User: One phenylalanine stands out on the target's surface, an aromatic ring with two glutamates just before it and a histidine just after. What does a nanobody need in order to sit there? These are the chains, each numbered sequentially from its first residue.
Target, PaREP1 domain containing protein from Thermoproteus: MVCERWERLMQQAERQGNKGKALEFKEKLVECLVYQTRSLVAERRLDEAEALIKQGRDVAKKYGIEELSFHLDLAEREIKAIRERRAKATAQSS
Starting nanobody: QVQLQESGGGLVQAGGSLRLSCAASGTNLRYLTVGWYRQAPGKERELVAGISSFGRIKYADSVKGRFTISRDNAKNTVYLQMNSLKPEDTAVYYCAVYFFDPFGDDDMPDYWGQGTQVTVSS

Modelled complex:
């Protein structure tokens, strides 16, 4: 799983009662998932981006992370816009 | 469309206080990291204070103990309370937002406000 290292570290910090480190790793997990998703979209690797969004939504649900859901929704809207522009361009050239 | 509007700047005597506001539209600051930056004449833009969506706060060393960043999610607004102002605090102050934690080395803000002038007279 992409970004799994941060999830493992967060869970380990929680088991150790280290709330400060658990929060830090949670933030890094969110940053990693959002960064990787945006990178895939920027590279126009849209199917891979959508797969990562699905993984990220599962993570957001598992830990109740509204910030992650918010950013994944933004990325999904961008993917839809890119696909619509491509469909329009193809229709005009055919 | 994301829009950031700074307010609260102005002219103030050294030792005085100002409160800057950054009101957002087109997005929800609750889920974003917000930073205050400043740019003095002839200098590069520098981070002054930041607040993450998780409540982590960072200050530049030059303003610690004098400046306080805070967030009011109900008003979709972030504040910078500036106390004990010095002439070297004179700059244009910018509000900025990130999709990523601004405390990472290579992060650049995704959106900027237009800036508000703060002038501290001696």
């Amino acid at each position: 799983m992409v970004c799994e290292r941060w999830e493992r570290l967060m869970q380990q910090a929680e088991r150790q009662g280290n709330k400060g480190k658990a929060l830090e790793f949670k933030e890094k997990l969110v940053e990693c998932l959002v960064y990787q998703t945006r990178s895939l979209v920027a590279e126009r690797r849209l199917d891979e981006a959508e797969a990562l969004i699905k993984q990220g939504r599962d993570v957001a649900k598992k830990y109740g992370i509204e910030e992650l859901s918010f950013h994944l929704d933004l990325a999904e809207r961008e993917i839809k816009a890119i696909r619509e522009r491509r469909a329009k361009a193809t229709a005009q050239s055919s | 469309q994301v829009q950031l509007q700074e307010s609260g700047g102005g002219l103030v005597q050294a030792g005085g206080s100002l409160r800057l506001s950054c009101a957002a539209s087109g997005t929800n600051l609750r889920y974003l990291t917000v930073g205050w930056y400043r740019q003095a004449p002839g200098k590069e833009r520098e981070l002054v204070a930041g607040i993450s969506s998780f409540g982590r706060i960072k200050y530049a060393d030059s303003v610690k103990g004098r400046f306080t960043i805070s967030r009011d999610n109900a008003k979709n607004t972030v504040y910078l309370q500036m106390n004990s102002l010095k002439p070297e605090d004179t700059a244009v102050y910018y509000c900025a937002v990130y999709f990523f934690d601004p405390f990472g080395d290579d992060d650049m803000p995704d959106y900027w406000g237009q800036g508000t002038q703060v002038t501290v007279s001696s």

Model: That ring is target F70, flanked by E66, E67 and H71. A second helix adds E24, E27, V30, E31, V34 and R38, so the site is largely acidic with greasy patches and an occasional positive charge. In the starting model, binder Y31 and L32 pack on F70, S53 hydrogen-bonds to E67, F54 covers L23, K26, E27 and V30, and R56 pairs with E27. Binder F99 packs on L74 and F100 on V34 and R38. All of these structures and binding outcomes are computer estimates, and none has been measured.

User: Start with R56→I. The arginine packs on target E27 and forms a salt bridge with it. What happens with isoleucine there?

Model: Predicted binding is weaker, so the starting design remains the incumbent. The model finds no dependable placement for I56, so its contacts can't be read. The likely cost is charge: isoleucine cannot pair with a glutamate.

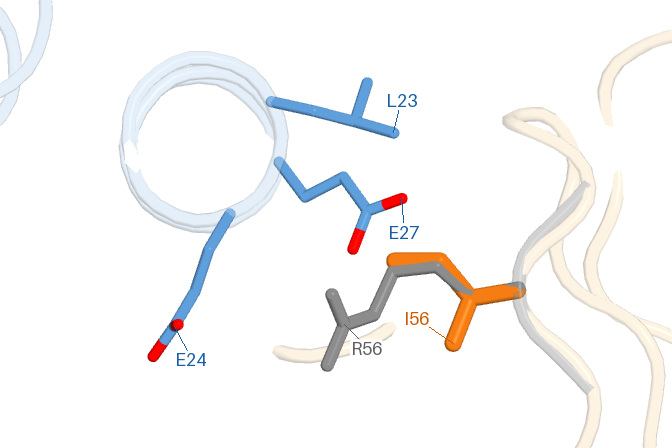
Close-up of R56→I laid onto the earlier design's pose, near target L23, E24 and E27, with the old side chain gray, the new one orange and the target blue. Throughout, dashed lines are the polar contacts of just the one model drawn; some don't hold up in repeat predictions, and the text doesn't count them.

User: Next, Y31→N/S53→G/D101→I. Y31 hydrogen-bonds to E66, packs on E66, E67 and F70, and makes a backbone hydrogen bond to H71. S53 hydrogen-bonds to E67, while D101 sits near E27 and E31, acid facing acid. Does the trio help?

Model: It ranks worse in the predictions, and the incumbent stays. None of the three new residues is placed reliably. Asparagine and glycine probably offer less surface than tyrosine and serine, but the step can't say which mutation does the harm, or whether removing the D101 charge helps at all.

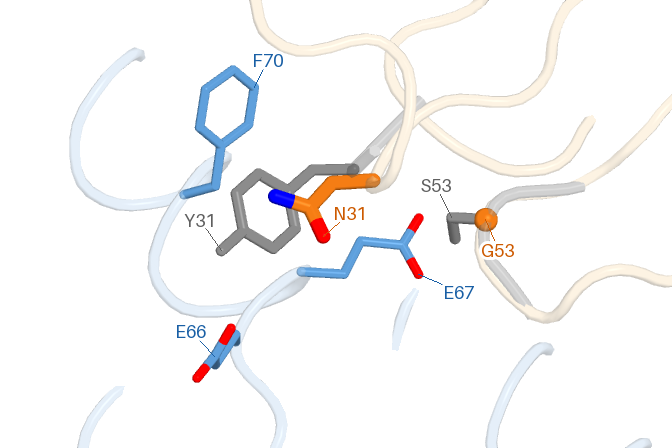
Close-up of Y31→N and S53→G laid onto the earlier design's pose, near target E66, E67 and F70.

User: Take position 53 alone, then: S53→D. The serine packs on E67 and hydrogen-bonds to it.

Model: This mutation is expected to hurt, and it is not carried forward. The pose of D53 is too uncertain to interpret, but a negative charge placed close to E67 would probably be repelled.

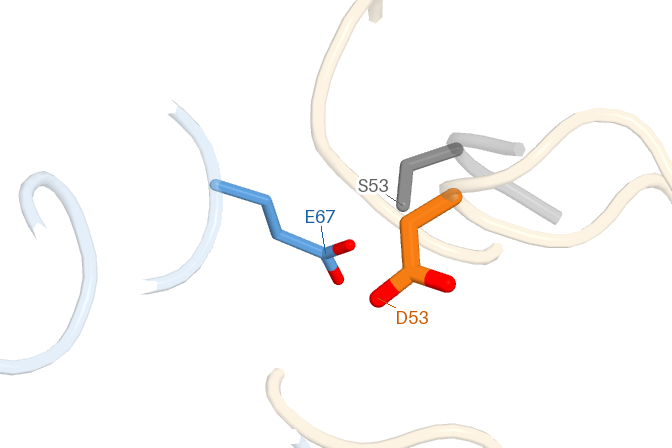
Close-up of S53→D laid onto the earlier design's pose, near target E67.

User: What about F100→Q? That phenylalanine packs on target V34 and R38.

Model: The variant underperforms the incumbent in silico and is dropped. Again there is no trustworthy view of the new side chain. Glutamine is polar, so it is probably a poorer partner for V34 than an aromatic ring.

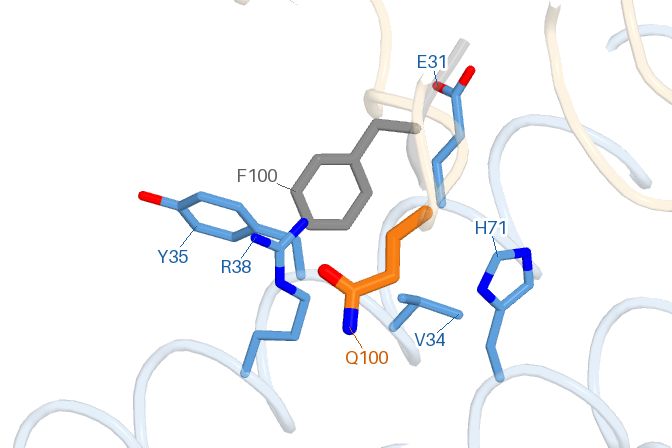
Close-up of F100→Q laid onto the earlier design's pose, near target E31, V34, Y35, R38 and H71.

User: Back to position 53 with S53→L, which gives up the serine's hydrogen bond to E67 for a larger, greasy side chain. Better or worse?

Model: Predicted binding is stronger, and L53 joins the incumbent. The contacts don't explain why. L53 only grazes H71, and F54 loses its packing on K26 and E67, while F100 gains contact with E78.

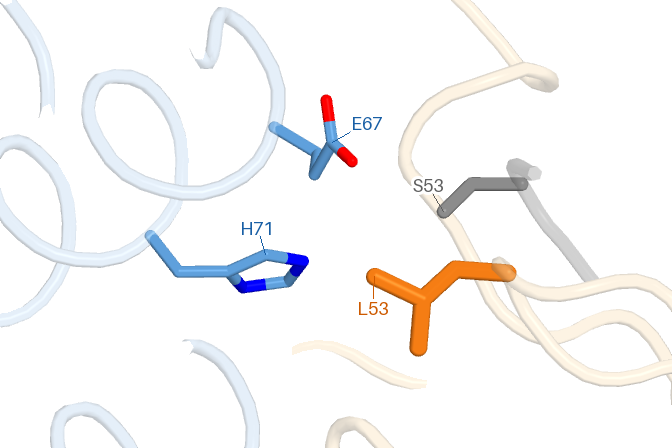
Close-up of S53→L, near target E67 and H71.

User: Now Y31→M/L32→Y/D101→S. Y31 still has its hydrogen bond to E66, its packing on E66, E67 and F70, and its backbone bond to H71. L32 packs on F70, and D101 has no steady contact in this incumbent.

Model: The triple outperforms the incumbent in silico and replaces it. M31 keeps the packing and the backbone bond but loses the side-chain hydrogen bond to E66. Y32 packs on both F70 and H71, and S101 lightly touches E31. The whole pose shifts: S52 gains a hydrogen bond to E27 and F54 regains K26, while R56 loses a salt bridge with E31. An aromatic residue facing F70 and H71 is a plausible benefit, but the three mutations can't be separated here.

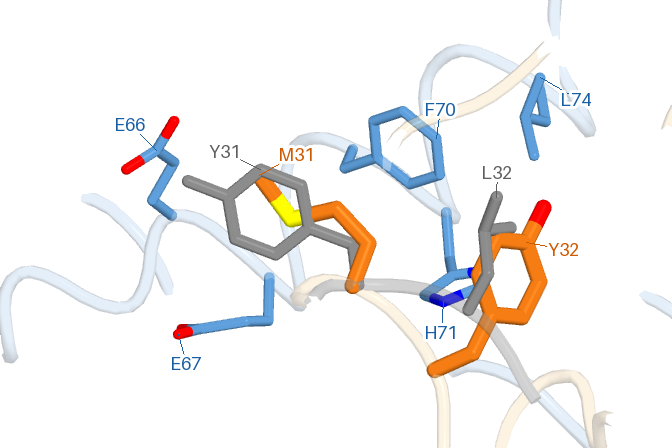
Close-up of Y31→M and L32→Y, near target E66, E67, F70, H71 and L74.

User: Consider R56→K/D110→Q. R56 packs on L23 and E27 and pairs with E27, while D110 forms a salt bridge with target R38.

Model: Predicted binding is much weaker, so both residues stay as they were. Neither replacement has a reliable pose. Lysine keeps its positive charge but glutamine has none to offer R38, so losing that pairing may matter, though the step doesn't isolate it.

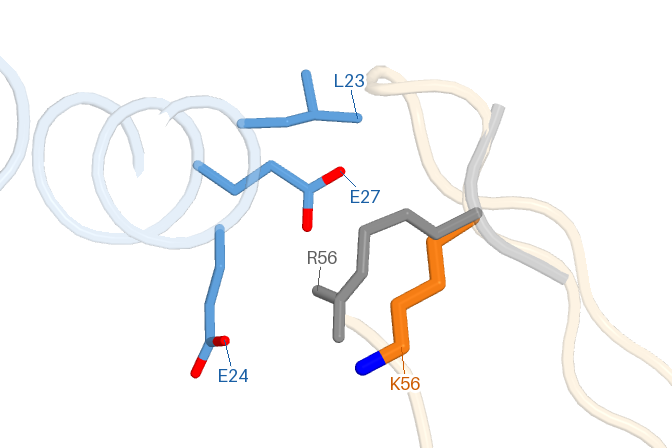
Close-up of R56→K laid onto the earlier design's pose, near target L23, E24 and E27.

User: And F54→S? F54 packs on L23, K26, E27, V30 and E67.

Model: It ranks far worse in the predictions, and the incumbent keeps F54. S54 can't be placed with confidence. Serine is probably too small to fill the space of a ring that touches five target residues.

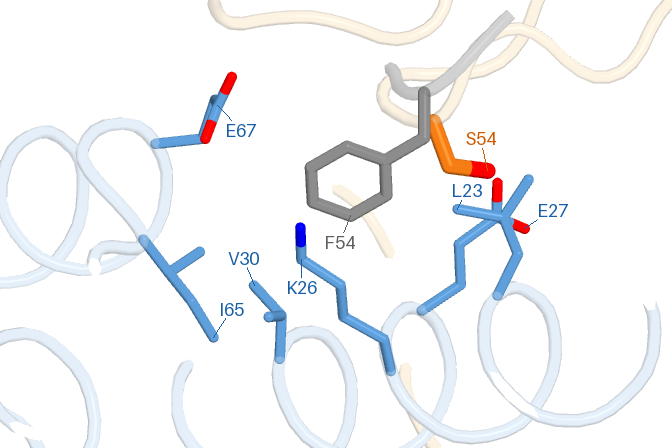
Close-up of F54→S laid onto the earlier design's pose, near target L23, K26, E27, V30, I65 and E67.

User: Then P102→A, where the proline packs on E31.

Model: This one is expected to hurt, and P102 remains. A102 makes only slight contact with E31, as its smaller size would suggest. The side chain of S101 gains a hydrogen bond to the backbone of E27, but D107 now sits near E31, with like charges facing each other.

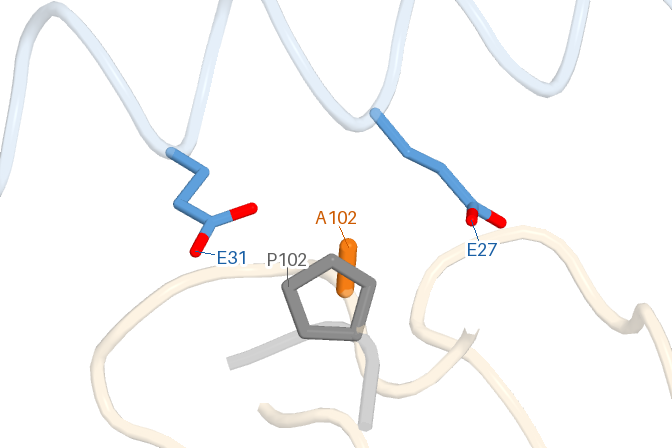
Close-up of P102→A, near target E27 and E31.

User: P109 has no steady contact with the target. Does P109→F change anything?

Model: It is expected to help, and F109 enters the incumbent. The new ring doesn't touch the target steadily either. Elsewhere, F54 gains a backbone hydrogen bond to E27 and R56 loses its packing on E27. Any benefit is therefore indirect, and the contacts don't reveal its source.

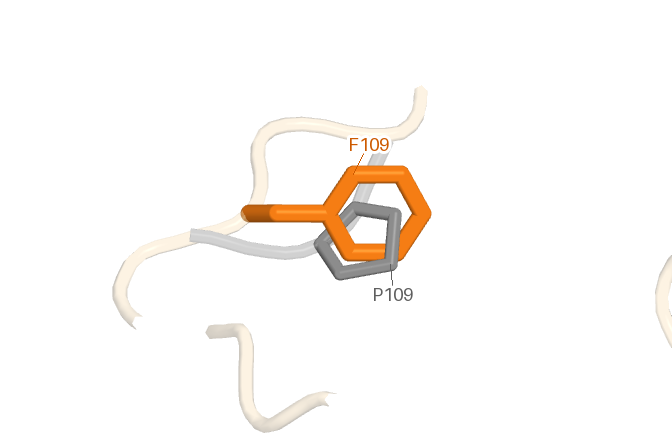
Close-up of P109→F, with no target residue close enough to be drawn.

User: Try F99→T. In the incumbent, F99 packs on V34, R38 and H71.

Model: Predicted binding is about level, so the incumbent is unchanged. T99 keeps only H71. Losing V34 and R38 might be expected to cost something, yet the ranking barely registers it.

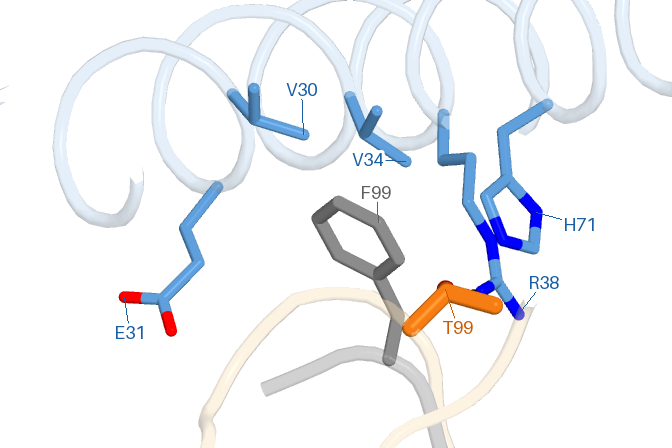
Close-up of F99→T, near target V30, E31, V34, R38 and H71.

User: Same phenylalanine, same three contacts, but F99→V?

Model: Here the variant ranks better in silico, and V99 is carried forward. It packs on V34 and H71 and gives up only R38. Valine is wholly nonpolar, which may suit V34 better than threonine does.

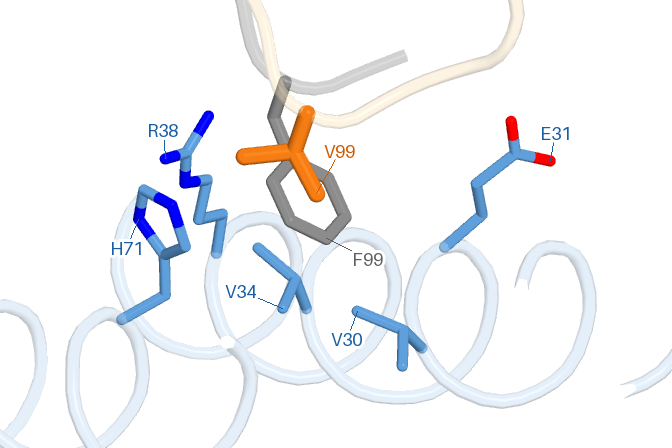
Close-up of F99→V, near target V30, E31, V34, R38 and H71.

User: Y32 packs on F70 and H71. What does Y32→L do on its own?

Model: Predicted binding is far weaker, and Y32 stays. L32 merely brushes F70 and H71. The pose moves too, with R56 losing L23, V99 losing H71 and F100 losing Y35. The missing aromatic ring is the likeliest cause.

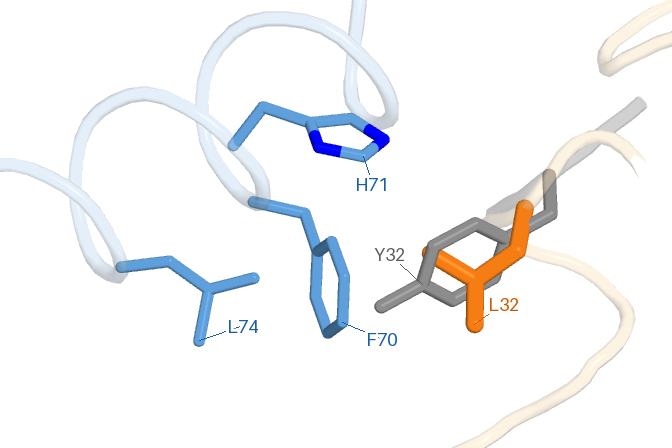
Close-up of Y32→L, near target F70, H71 and L74.

User: Could a neighbor compensate? M31→Y/Y32→L changes both. M31 packs on E67 and F70 and has the backbone bond to H71, while Y32 packs on F70 and H71.

Model: The pair underperforms badly in silico, and the incumbent holds. Y31 packs on E66, E67 and F70 and keeps the backbone bond, but L32 again has only faint contact with F70 and H71. V99 also loses V34, and F100 loses E31. Since Y32→L does similar harm alone, a ring at 31 apparently doesn't replace one at 32.

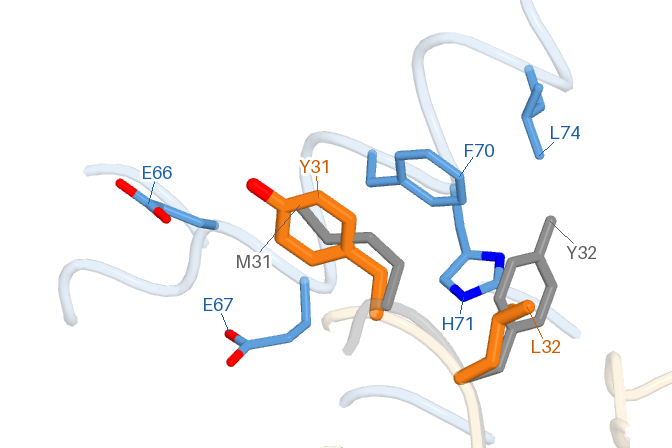
Close-up of M31→Y/Y32→L, near target E66, E67, F70, H71 and L74.

User: Next comes N28→R/F100→I. N28 makes no steady contact, and F100 packs on E31 and Y35.

Model: Predicted binding is stronger, and both mutations join the incumbent. R28 forms a salt bridge with E66, and I100 packs on E31, V34, Y35 and R38. S101 gains a hydrogen bond to E31, while F54 loses L23. Positive charge against E66 and a greasy side chain near V34 both make sense, but their shares of the gain are unknown.

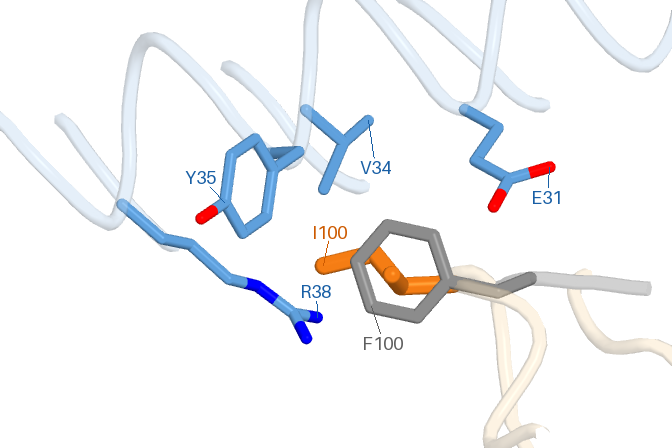
Close-up of F100→I, near target E31, V34, Y35 and R38.

User: Now Y32→R/F54→Y. Y32 packs on F70 and H71. F54 packs on K26, E27, V30, I65 and E67, with a backbone hydrogen bond to E27.

Model: Together they rank far worse in the predictions, and neither is kept. R32 packs only on F70. Y54 gains a hydrogen bond to E67 but packs on just E27 and E67, and its backbone bond is gone. R30 also loses its salt bridge with E67, L53 loses V30, and S101 loses a backbone bond to E31. The lost packing probably outweighs the new hydrogen bond, though the two mutations can't be told apart.

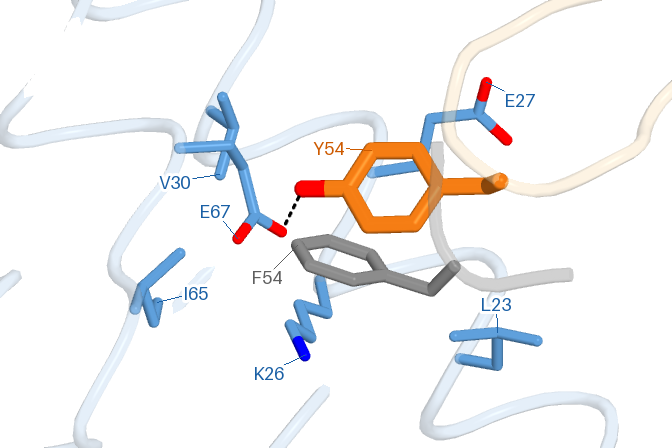
Close-up of F54→Y, near target L23, K26, E27, V30, I65 and E67.

User: And V99→F/D110→Q? V99 packs on V34 and H71, and D110 pairs with R38.

Model: This pair is expected to hurt badly, so the incumbent stands. F99 packs on E31, V34 and H71, but Q110 has no steady contact. I100 loses V34 and R38, F54 trades I65 for L23, and M108 gains R38. Losing the charge opposite R38 is a reasonable suspect, but the larger ring at 99 could contribute.

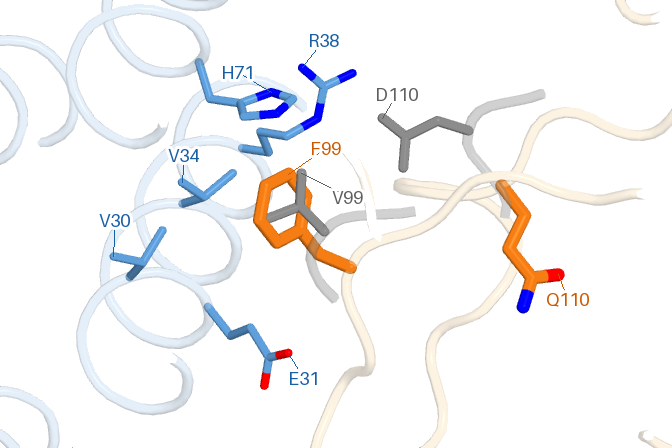
Close-up of V99→F/D110→Q, near target V30, E31, V34, R38 and H71.

User: So which design is the best overall, and what has changed since the start?

Model: It is the incumbent set by N28→R/F100→I. It also carries Y31→M, L32→Y, S53→L, F99→V, D101→S and P109→F, and its predicted binding is far stronger than the starting design's.
Best design: QVQLQESGGGLVQAGGSLRLSCAASGTRLRMYTVGWYRQAPGKERELVAGISLFGRIKYADSVKGRFTISRDNAKNTVYLQMNSLKPEDTAVYYCAVYVISPFGDDDMFDYWGQGTQVTVSS

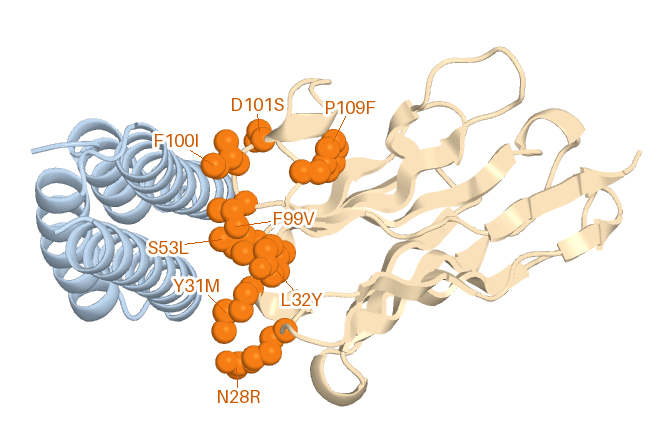
The whole final complex, target pale blue and binder pale orange, with the side chains that differ from the start as orange spheres.

User: What, then, does this target want from a binder?

Model: The predictions favor an aromatic residue at binder position 32, where tyrosine covers F70 and H71 and leucine alone is far worse. They also favor phenylalanine at 54, packed among K26, E27, V30, I65 and E67. Serine there is much too small, and tyrosine fails in company with Y32→R.

The acidic surface calls for positive charge. R56 pairs with E27, and isoleucine in its place ranks worse; lysine was tried only alongside D110→Q, so it remains unsettled. R28 and R30 pair with E66, and R30 also reaches E67, but R28 arrived with I100 and R30 was never varied. The exception is target R38, which faces D110. Both steps that removed this acid were far worse, though each included another mutation.

Near V34, nonpolar side chains look best: valine at 99 and isoleucine at 100, where glutamine is worse. Leucine is favored over serine at 53 and aspartate is disfavored, while proline beats alanine at 102. F109 helps without touching the target, for reasons the contacts don't show. Methionine at 31 and serine at 101 came in together with Y32, so their own value is open.

What to avoid, then, is new negative charge beside the glutamates, shrinking F54, or giving up the ring at 32.